# Side-chain recognition between a minibinder and a DUF3168 protein

The target, a DUF3168 domain-containing protein from Limosilactobacillus, posed a problem of mixed chemistry. Its site combined hydrocarbon side chains, charged groups and loop backbone, all of which a helical binder of 87 residues had to accommodate. Binding was never measured, and every structure and outcome here came from computational prediction.

Target sequence: MPPSVALYSAIVKAINSIGVDTYSASQDIEGMSLPICRVQLLTSSSTNQFSNARQYEHTFQLDVVTAQDGLEQGLIIAYMIMRQLRQITVEGYLAQINGEPSMSSMVDSSTNRILNRQIIRVNYDIIEDTAF

Starting binder sequence: MTPLEMALSIIEYLRRKGGDLRAVAEMRRMAHGIKTDDDVMALINLMVKTATILHGEGKLTDREWSEAKKRVINFFVAAFKEVERNN

Modelled complex:
């Protein structure tokens, strides 16, 4: 299993553990029952490419989406998700959170609905098997 | 409805649906002992795990499972606010 897929799955599992349904960023959330969380892999970049161990950084974005009157709910959910993100382990890999997760909050009025959105960004270091 | 009453209501619902009796007993002890954010997290994790197992066993419908998860969310928002107010 690719390390990025394994990490993505571990993140989804952590979010689901608090009762929040998760969706990929490509899924249309119109009509879905809120609250939800969307998960997206933003970047994957290499570190230490000149060693026998390949290390990668993976940056994920998680969007907590709540109804117009759900700002407090969204902030609390985002806080709890950030706590869960610090505890993630990935079976079969050495994965470690790199720094603290960040969060920003915005009102999304780009559609028919006014929604609250907390945007969480988190970075993980993960070690892949060496070429040898 | 107090956060404790909300928790006990969810726990009793899970017991009636056939939830593991050791998990039910543990959730009840956890509900009465909430002091910190970590206590709330531990309880909600066990609640969600118990509901998910019941769903996988066919003892909760998709709708019942979704509703149980929403009840857990409502509980933890209320519980979190109470813990923060007391700190």
């Amino acid at each position: 299993m690719p390390p990025s897929v394994a990490l993505y799955s571990a993140i989804v599992k952590a979010i689901n553990s608090i009762g929040v349904d998760t969706y990929s960023a490509s899924q249309d959330i119109e009509g879905m029952s809120l609250p939800i969380c969307r998960v997206q892999l933003l970047t994957s970049s290499s570190t230490n490419q000149f060693s026998n161990a390949r290390q990668y950084e993976h940056t994920f974005q998680l969007d907590v989406v709540t109804a117009q009157d759900g700002l407090e709910q969204g902030l609390i959910i985002a806080y709890m998700i950030m706590r869960q993100l610090r505890q993630i382990t990935v079976e079969g890999y050495l994965a470690q959170i790199n720094g603290e997760p960040s969060m920003s909050s915005m009102v999304d009025s780009s559609t028919n609905r006014i929604l609250n959105r907390q945007i969480i960004r988190v970075n993980y270091d993960i070690i892949e098997d060496t070429a040898f | 409805m107090t956060p404790l009453e909300m928790a006990l209501s969810i726990i009793e619902y899970l017991r009636r649906k056939g939830g593991d009796l050791r998990a039910v007993a543990e959730m009840r002890r956890m509900a009465h002992g909430i002091k910190t954010d970590d206590d709330v997290m531990a309880l909600i994790n066990l609640m969600v795990k118990t509901a998910t197992i019941l769903h996988g066993e066919g003892k909760l419908t998709d709708r019942e499972w979704s509703e149980a998860k929403k009840r857990v969310i409502n509980f933890f928002v209320a519980a979190f606010k109470e813990v923060e107010r007391n700190n």

The binder met the site with its third and fourth helices. Helix 3 ran from the target's Y79, M80, R83 and Q84 to its S17, I18 and G19. Helix 4 lay along the target helix bearing E72, Q73, I76 and I77, and reached the target's loops at D21, S33 and P35. Each round was compared with the baseline, the best design up to that point.

## Round 1: M41L+I44V

M41L+I44V came out ahead of the starting design in the prediction and became the baseline. Both helix 3 positions kept their partners, with L41 against the target's M80 and Q84 and V44 against its I18. The shorter nonpolar side chains may have fitted the same surfaces more comfortably, though neither change was tested alone.

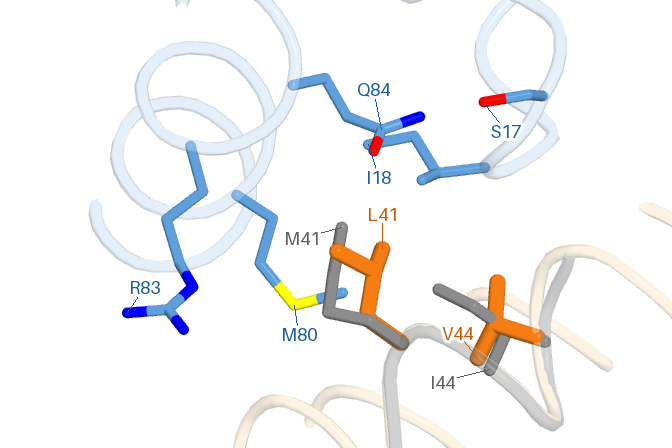
M41L+I44V beside target I18, M80 and Q84, with old side chains in gray, new ones in orange and target residues in blue. Here and below, any dashes link polar atoms that lie close in one sampled model; only those that persist from model to model count as bonds in the text.

## Round 2: V44I+V77E

By the score, V44I+V77E was far inferior. No reliable pose emerged. In the baseline, V77 on helix 4 rested against the target's Q73 and I76. Since isoleucine at binder position 44 had been tolerated at the start, the likelier cause was the glutamate, whose charge would be costly to bury there.

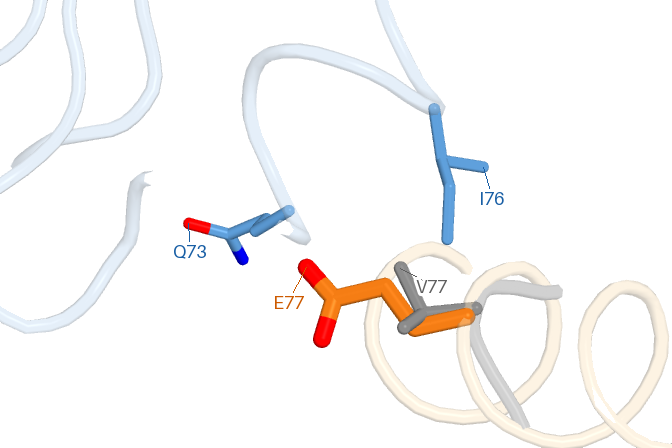
V77E laid onto the baseline pose, near target Q73 and I76.

## Round 3: N45S+K69M+K70F

N45S+K69M+K70F fell far behind in the prediction, and the binder could not be placed with confidence. N45 had hydrogen-bonded to target S17, K69 had formed a salt bridge with target D21, and K70 had hydrogen-bonded to target S33. Shortening the asparagine and removing both charges plausibly disrupted these polar links, but the blame could not be divided.

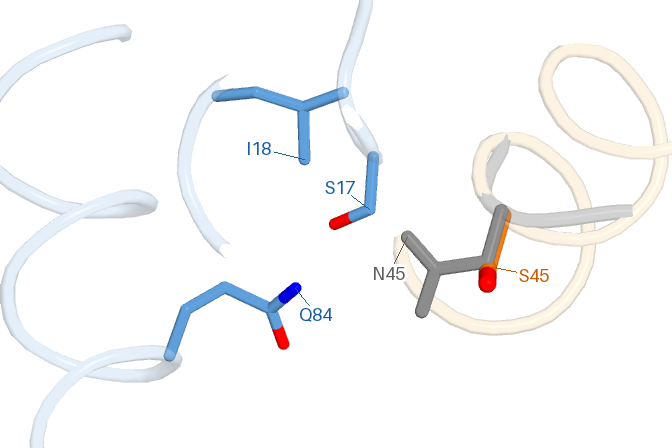
N45S superimposed on the baseline pose, with target S17, I18 and Q84.

## Round 4: V44T+I73L+K81W

The prediction put V44T+I73L+K81W far behind. T44 still touched target I18, now with a polar side chain. L73 kept target P35 but exchanged the target's G19 and Q73 for V20 and I77, while W81 traded a salt bridge with target E72 for a hydrogen bond. The binder's V77 also lost its contacts, suggesting that helix 4 sat less snugly.

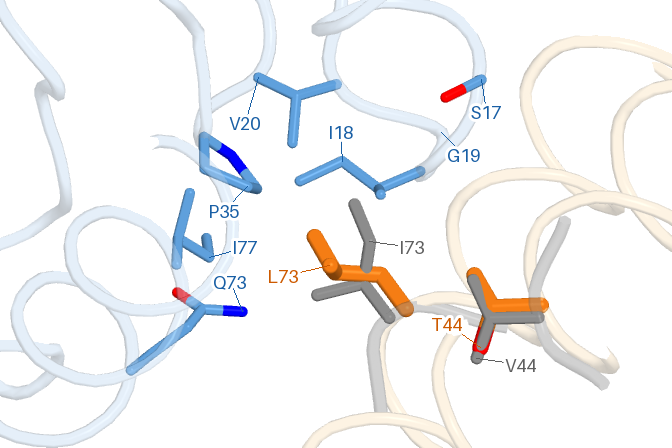
I73L and V44T among target I18, G19, V20, P35, Q73 and I77.

## Round 5: F80V

F80V proved superior by the score and was carried forward. On helix 4, the phenylalanine had touched the target's I76 and Y79; valine kept both and added target M80. The binder's D37 now leaned on target Y79 and R83, and its V40 reached target M80. Removing the ring apparently let helix 3 settle closer.

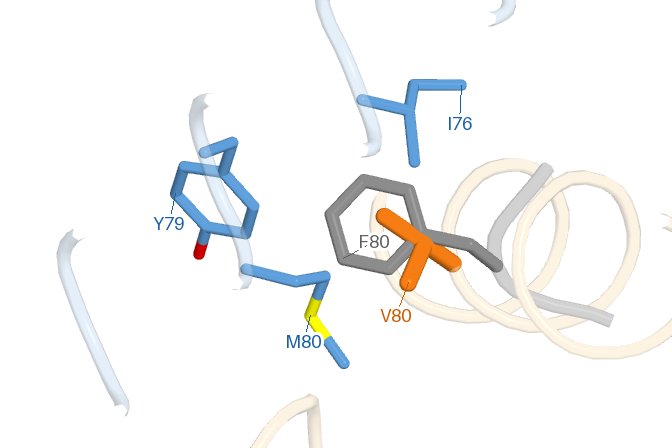
F80V facing target I76, Y79 and M80.

## Round 6: V77N+K81Y

V77N+K81Y came out far behind in the prediction, with no dependable arrangement of the complex. The changes introduced an amide where valine had met target Q73 and I76, and removed the charge paired with target E72. As in round 2, a polar residue at binder position 77 was a suspect, although it was never isolated.

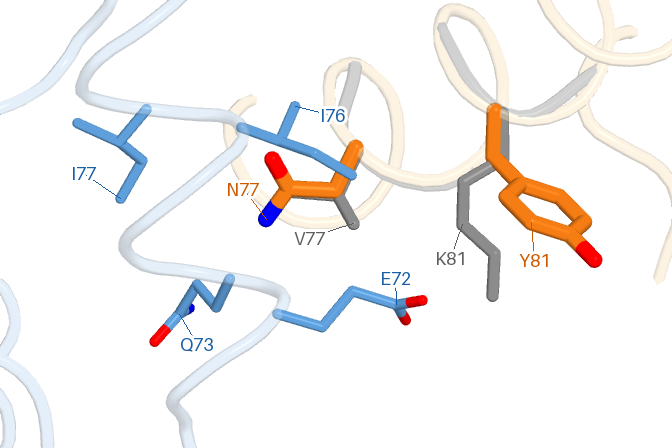
V77N+K81Y overlaid on the baseline pose, beside target E72, Q73 and I76.

## Round 7: V48Q

The single change V48Q was far inferior by the score. Like valine, this helix 3 glutamine lay against the target's S17, I18 and G19, and it added a hydrogen bond to the I18 backbone. Contacts shifted elsewhere: some formed, but binder V40, K69 and I73 lost target M80, G19 and V20, respectively. The longer polar side chain probably disturbed more packing than its hydrogen bond repaid.

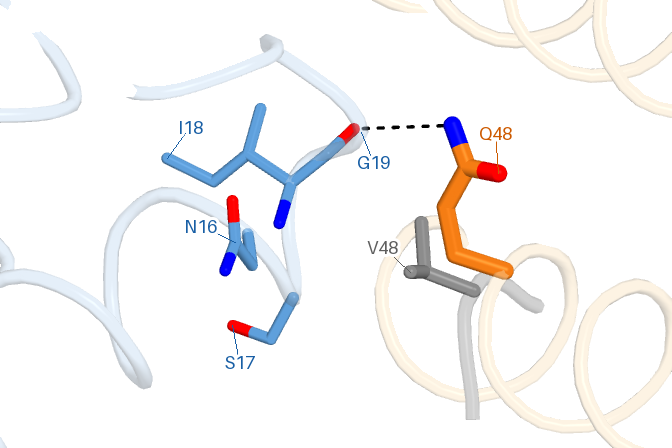
V48Q next to target S17, I18 and G19.

## Round 8: D37P+L41N

D37P+L41N finished behind the baseline in the prediction. P37 gave up the hydrogen bond to target Y79 and lay against target M80 and R83. N41 stayed on target M80 and hydrogen-bonded to target Q84, while binder V40, I73 and F76 each lost some nonpolar contact. An amide may have covered the methionine poorly, but the two changes were confounded.

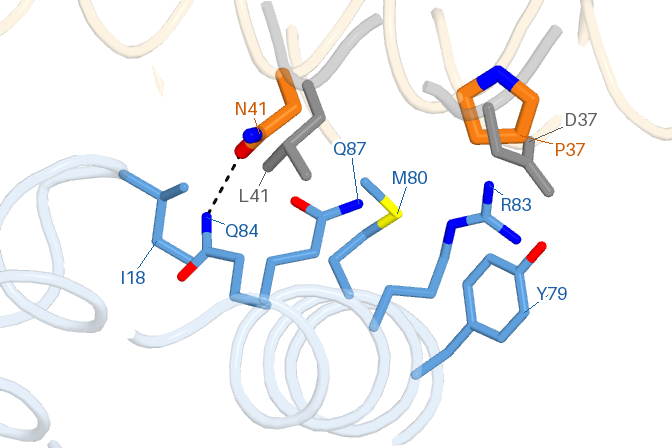
D37P+L41N with target Y79, M80, R83 and Q84.

## Round 9: V80W

With V80W, the design fell far behind in the prediction. Tryptophan touched the same target residues as valine: I76, Y79 and M80. However, the helix 3 packing gained in round 5 disappeared, even as binder D37 formed a salt bridge with target R83. Valine had now outranked both aromatic residues, which suggested that bulk here held the neighbouring helix away.

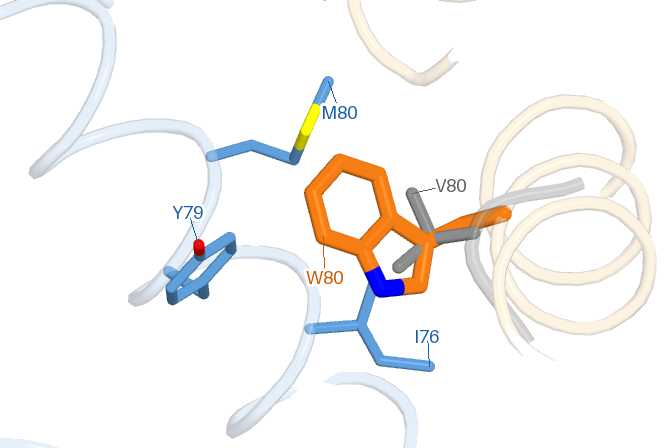
V80W beside target I76, Y79 and M80.

## Round 10: D37P+K70H+F76M

D37P+K70H+F76M came out ahead in the prediction, and all three changes entered the baseline. P37 rested on target Y79 and R83 without the aspartate's hydrogen bond, and H70 only grazed the loop where lysine had bonded to target S33. On helix 4, M76 kept the target's I18, I77 and M80 but released its I76.

Elsewhere, binder L41 gained target I18 and R83, while binder N45 lost its bond to target S17. A flexible methionine in place of a rigid ring may have eased the packing, but no one change could be credited.

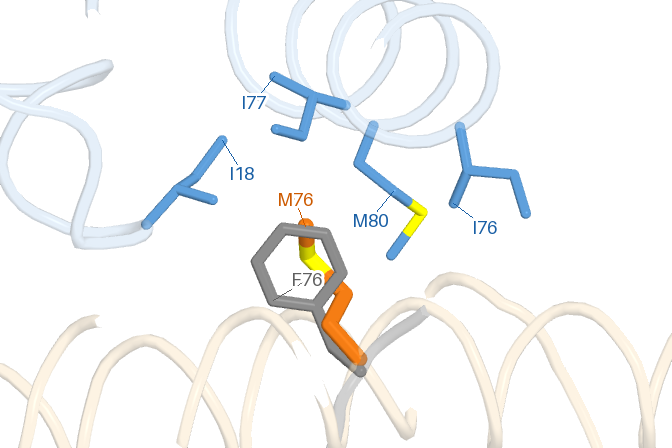
F76M among target I18, I76, I77 and M80.

## Round 11: N45T+I73N

N45T+I73N was inferior by the score. N45, by now hydrogen-bonded to target Q84, became a threonine that scarcely reached the target. I73 had nestled among the target's G19, V20, P35, Q73 and I77, whereas asparagine bonded to the backbone of target I18 and G19. Those bonds seemingly did not offset what the two positions gave up.

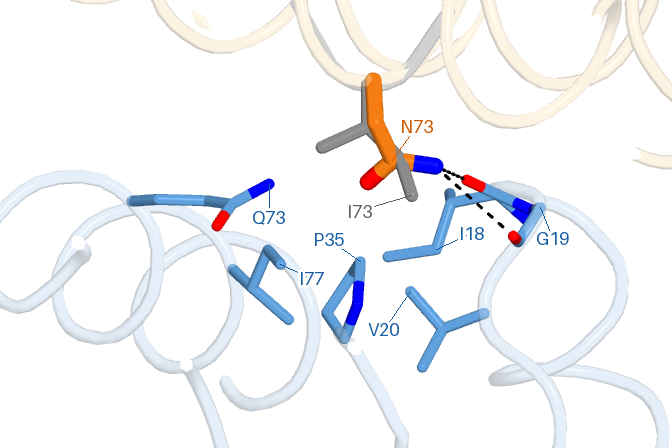
I73N near target I18, G19, V20 and P35.

## Round 12: I73Q

On its own, I73Q came out behind in the prediction. The glutamine hydrogen-bonded to the backbone of target I18 but retained only target I77 among the isoleucine's partners. This isolated change supported the inference that the hollow between the target's loops and helix was better served by branched hydrocarbon than by an amide.

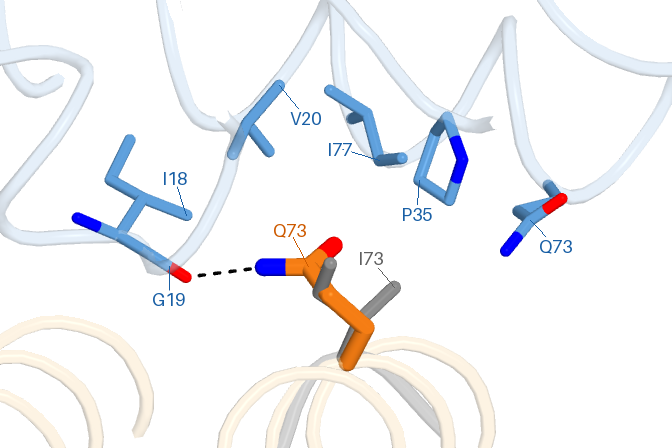
I73Q with target I18, P35, Q73 and I77.

## Round 13: W65F

W65F left the design about level in the prediction, so the baseline stood. Neither ring at this helix 4 position made a persistent contact with the target, consistent with a residue outside the interface.

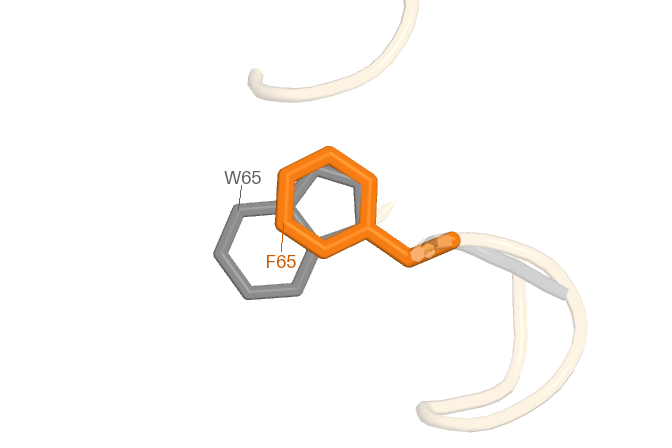
W65F, with no target residue close enough to be drawn.

## Round 14: E64Q+H70K+E84H

By the score, E64Q+H70K+E84H was roughly equal to the baseline, and it was not kept. Binder position 64 had no lasting target contact, K70 recovered its hydrogen bond to target S33, and H84 bonded to target Y79 as glutamate had. The uneventful return of lysine hinted that K70H had contributed little in round 10.

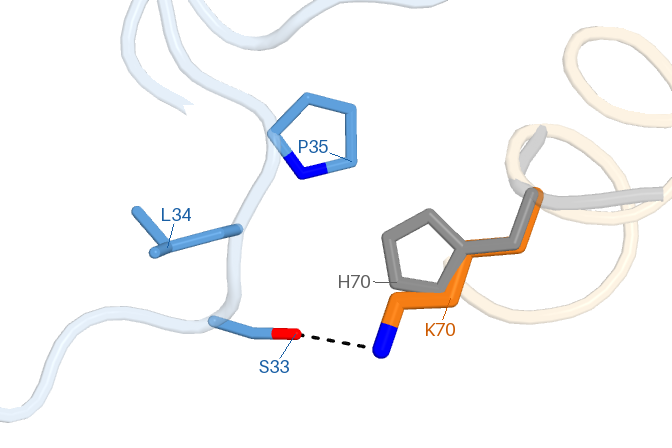
H70K beside target S33, L34 and P35.

## Round 15: H70Q

H70Q came out about even in the prediction, and histidine stayed. Histidine had brushed the target's S33, L34 and P35, and glutamine made similarly faint contact with its L34, P35 and Q73. This peripheral position appeared to accept several polar side chains.

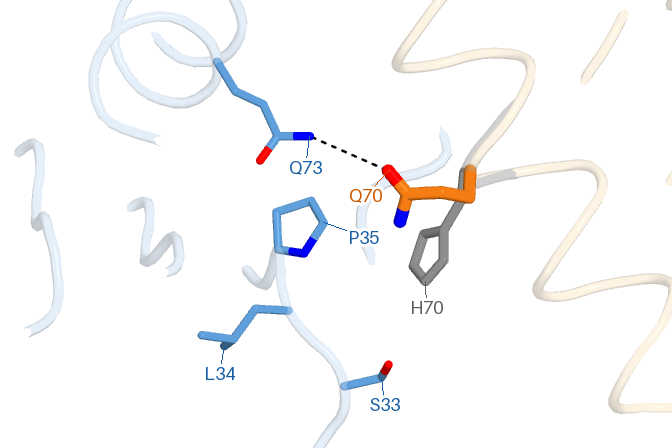
H70Q near target S33, L34, P35 and Q73.

## Round 16: L41H+N74Q+M76Y

L41H+N74Q+M76Y proved far inferior by the score. Where leucine had spanned the target's I18, M80, R83 and Q84, histidine held only Q84, with an added hydrogen bond. Y76 lost target I77, and position 74 lost an already marginal touch on target Q73. Rigid, partly polar rings at binder positions 41 and 76 probably suited the nonpolar patch poorly, though their separate effects were unknown.

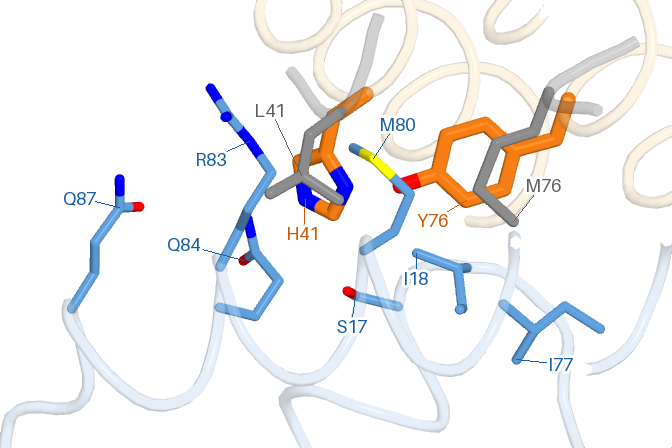
L41H and M76Y among target I18, I77, M80, R83 and Q84.

## Round 17: K81L

The prediction placed K81L about level with the baseline, which kept its lysine. Leucine lay against target E72 and I76 as lysine had, but could form no salt bridge with E72. That ion pair therefore seemed dispensable when the packing remained.

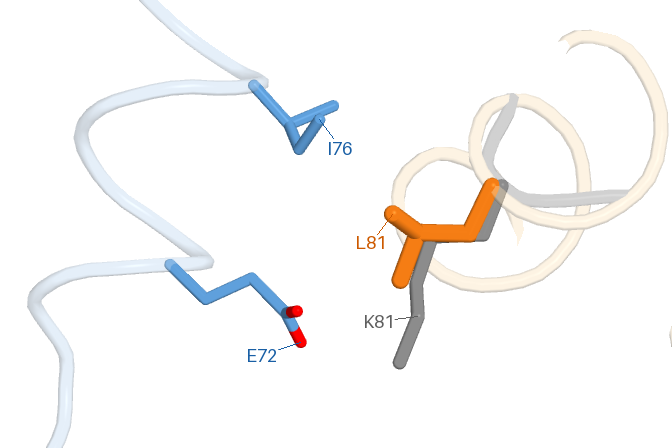
K81L facing target E72 and I76.

## Round 18: E84M

E84M was comparable to the baseline by the score and was not adopted. The helix 4 glutamate had hydrogen-bonded to target Y79, which methionine merely skimmed. The bond apparently added little, perhaps because water could satisfy the tyrosine equally well.

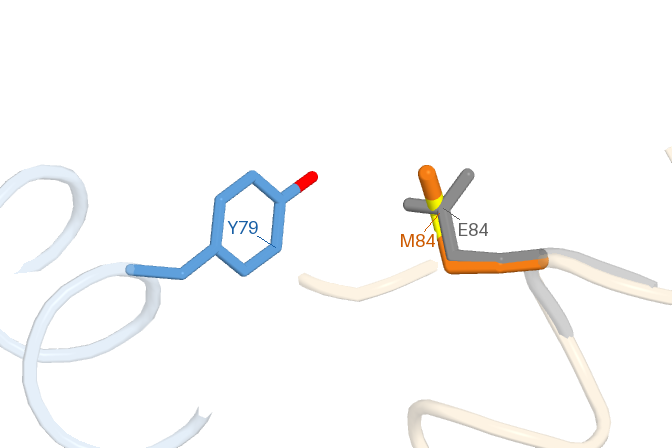
E84M beside target Y79.

## The best design and what the target favored

The best design overall came from round 10 and carried D37P+M41L+I44V+K70H+F76M+F80V. It came out far ahead of the start in the prediction, with a confidently modelled interface.

Final binder sequence: MTPLEMALSIIEYLRRKGGDLRAVAEMRRMAHGIKTPDDVLALVNLMVKTATILHGEGKLTDREWSEAKHRVINFMVAAVKEVERNN

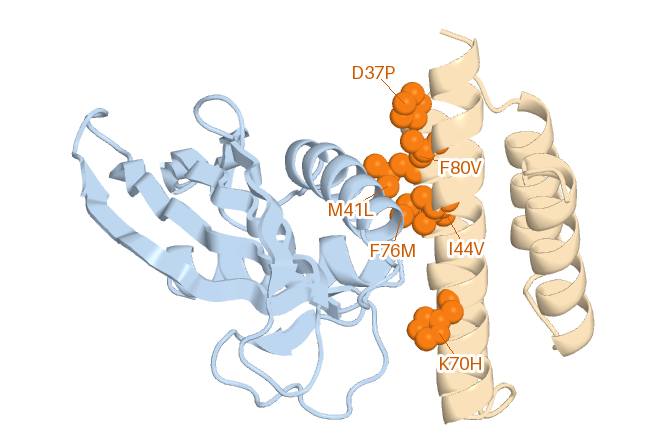
The whole final complex, with the target in pale blue, the binder in pale orange and side chains that differ from the start as orange spheres.

The predictions favored a nonpolar binder face of modest bulk over the target's I18, I76, I77 and M80. On binder helix 3, that meant leucine at 41 and valines at 44 and 48. On helix 4, it meant isoleucine at 73, valine at 77 and a small side chain, valine, at 80. Single changes gave the clearest evidence for positions 48, 73 and 80, whereas methionine at 76 and proline at 37 were favored only in combination.

Around this core, the best design paired binder D38 with target R83, binder K69 with target D21 and binder N45 with target Q84, although none of these links was tested alone. Binder positions 65, 70, 81 and 84 each tolerated a single substitution. The predictions argued against aromatic bulk at binder position 80 and glutamine at 48 or 73, and, less directly, against polar residues at 41 and 77. Within the core, they consistently favored nonpolar packing over new hydrogen bonds.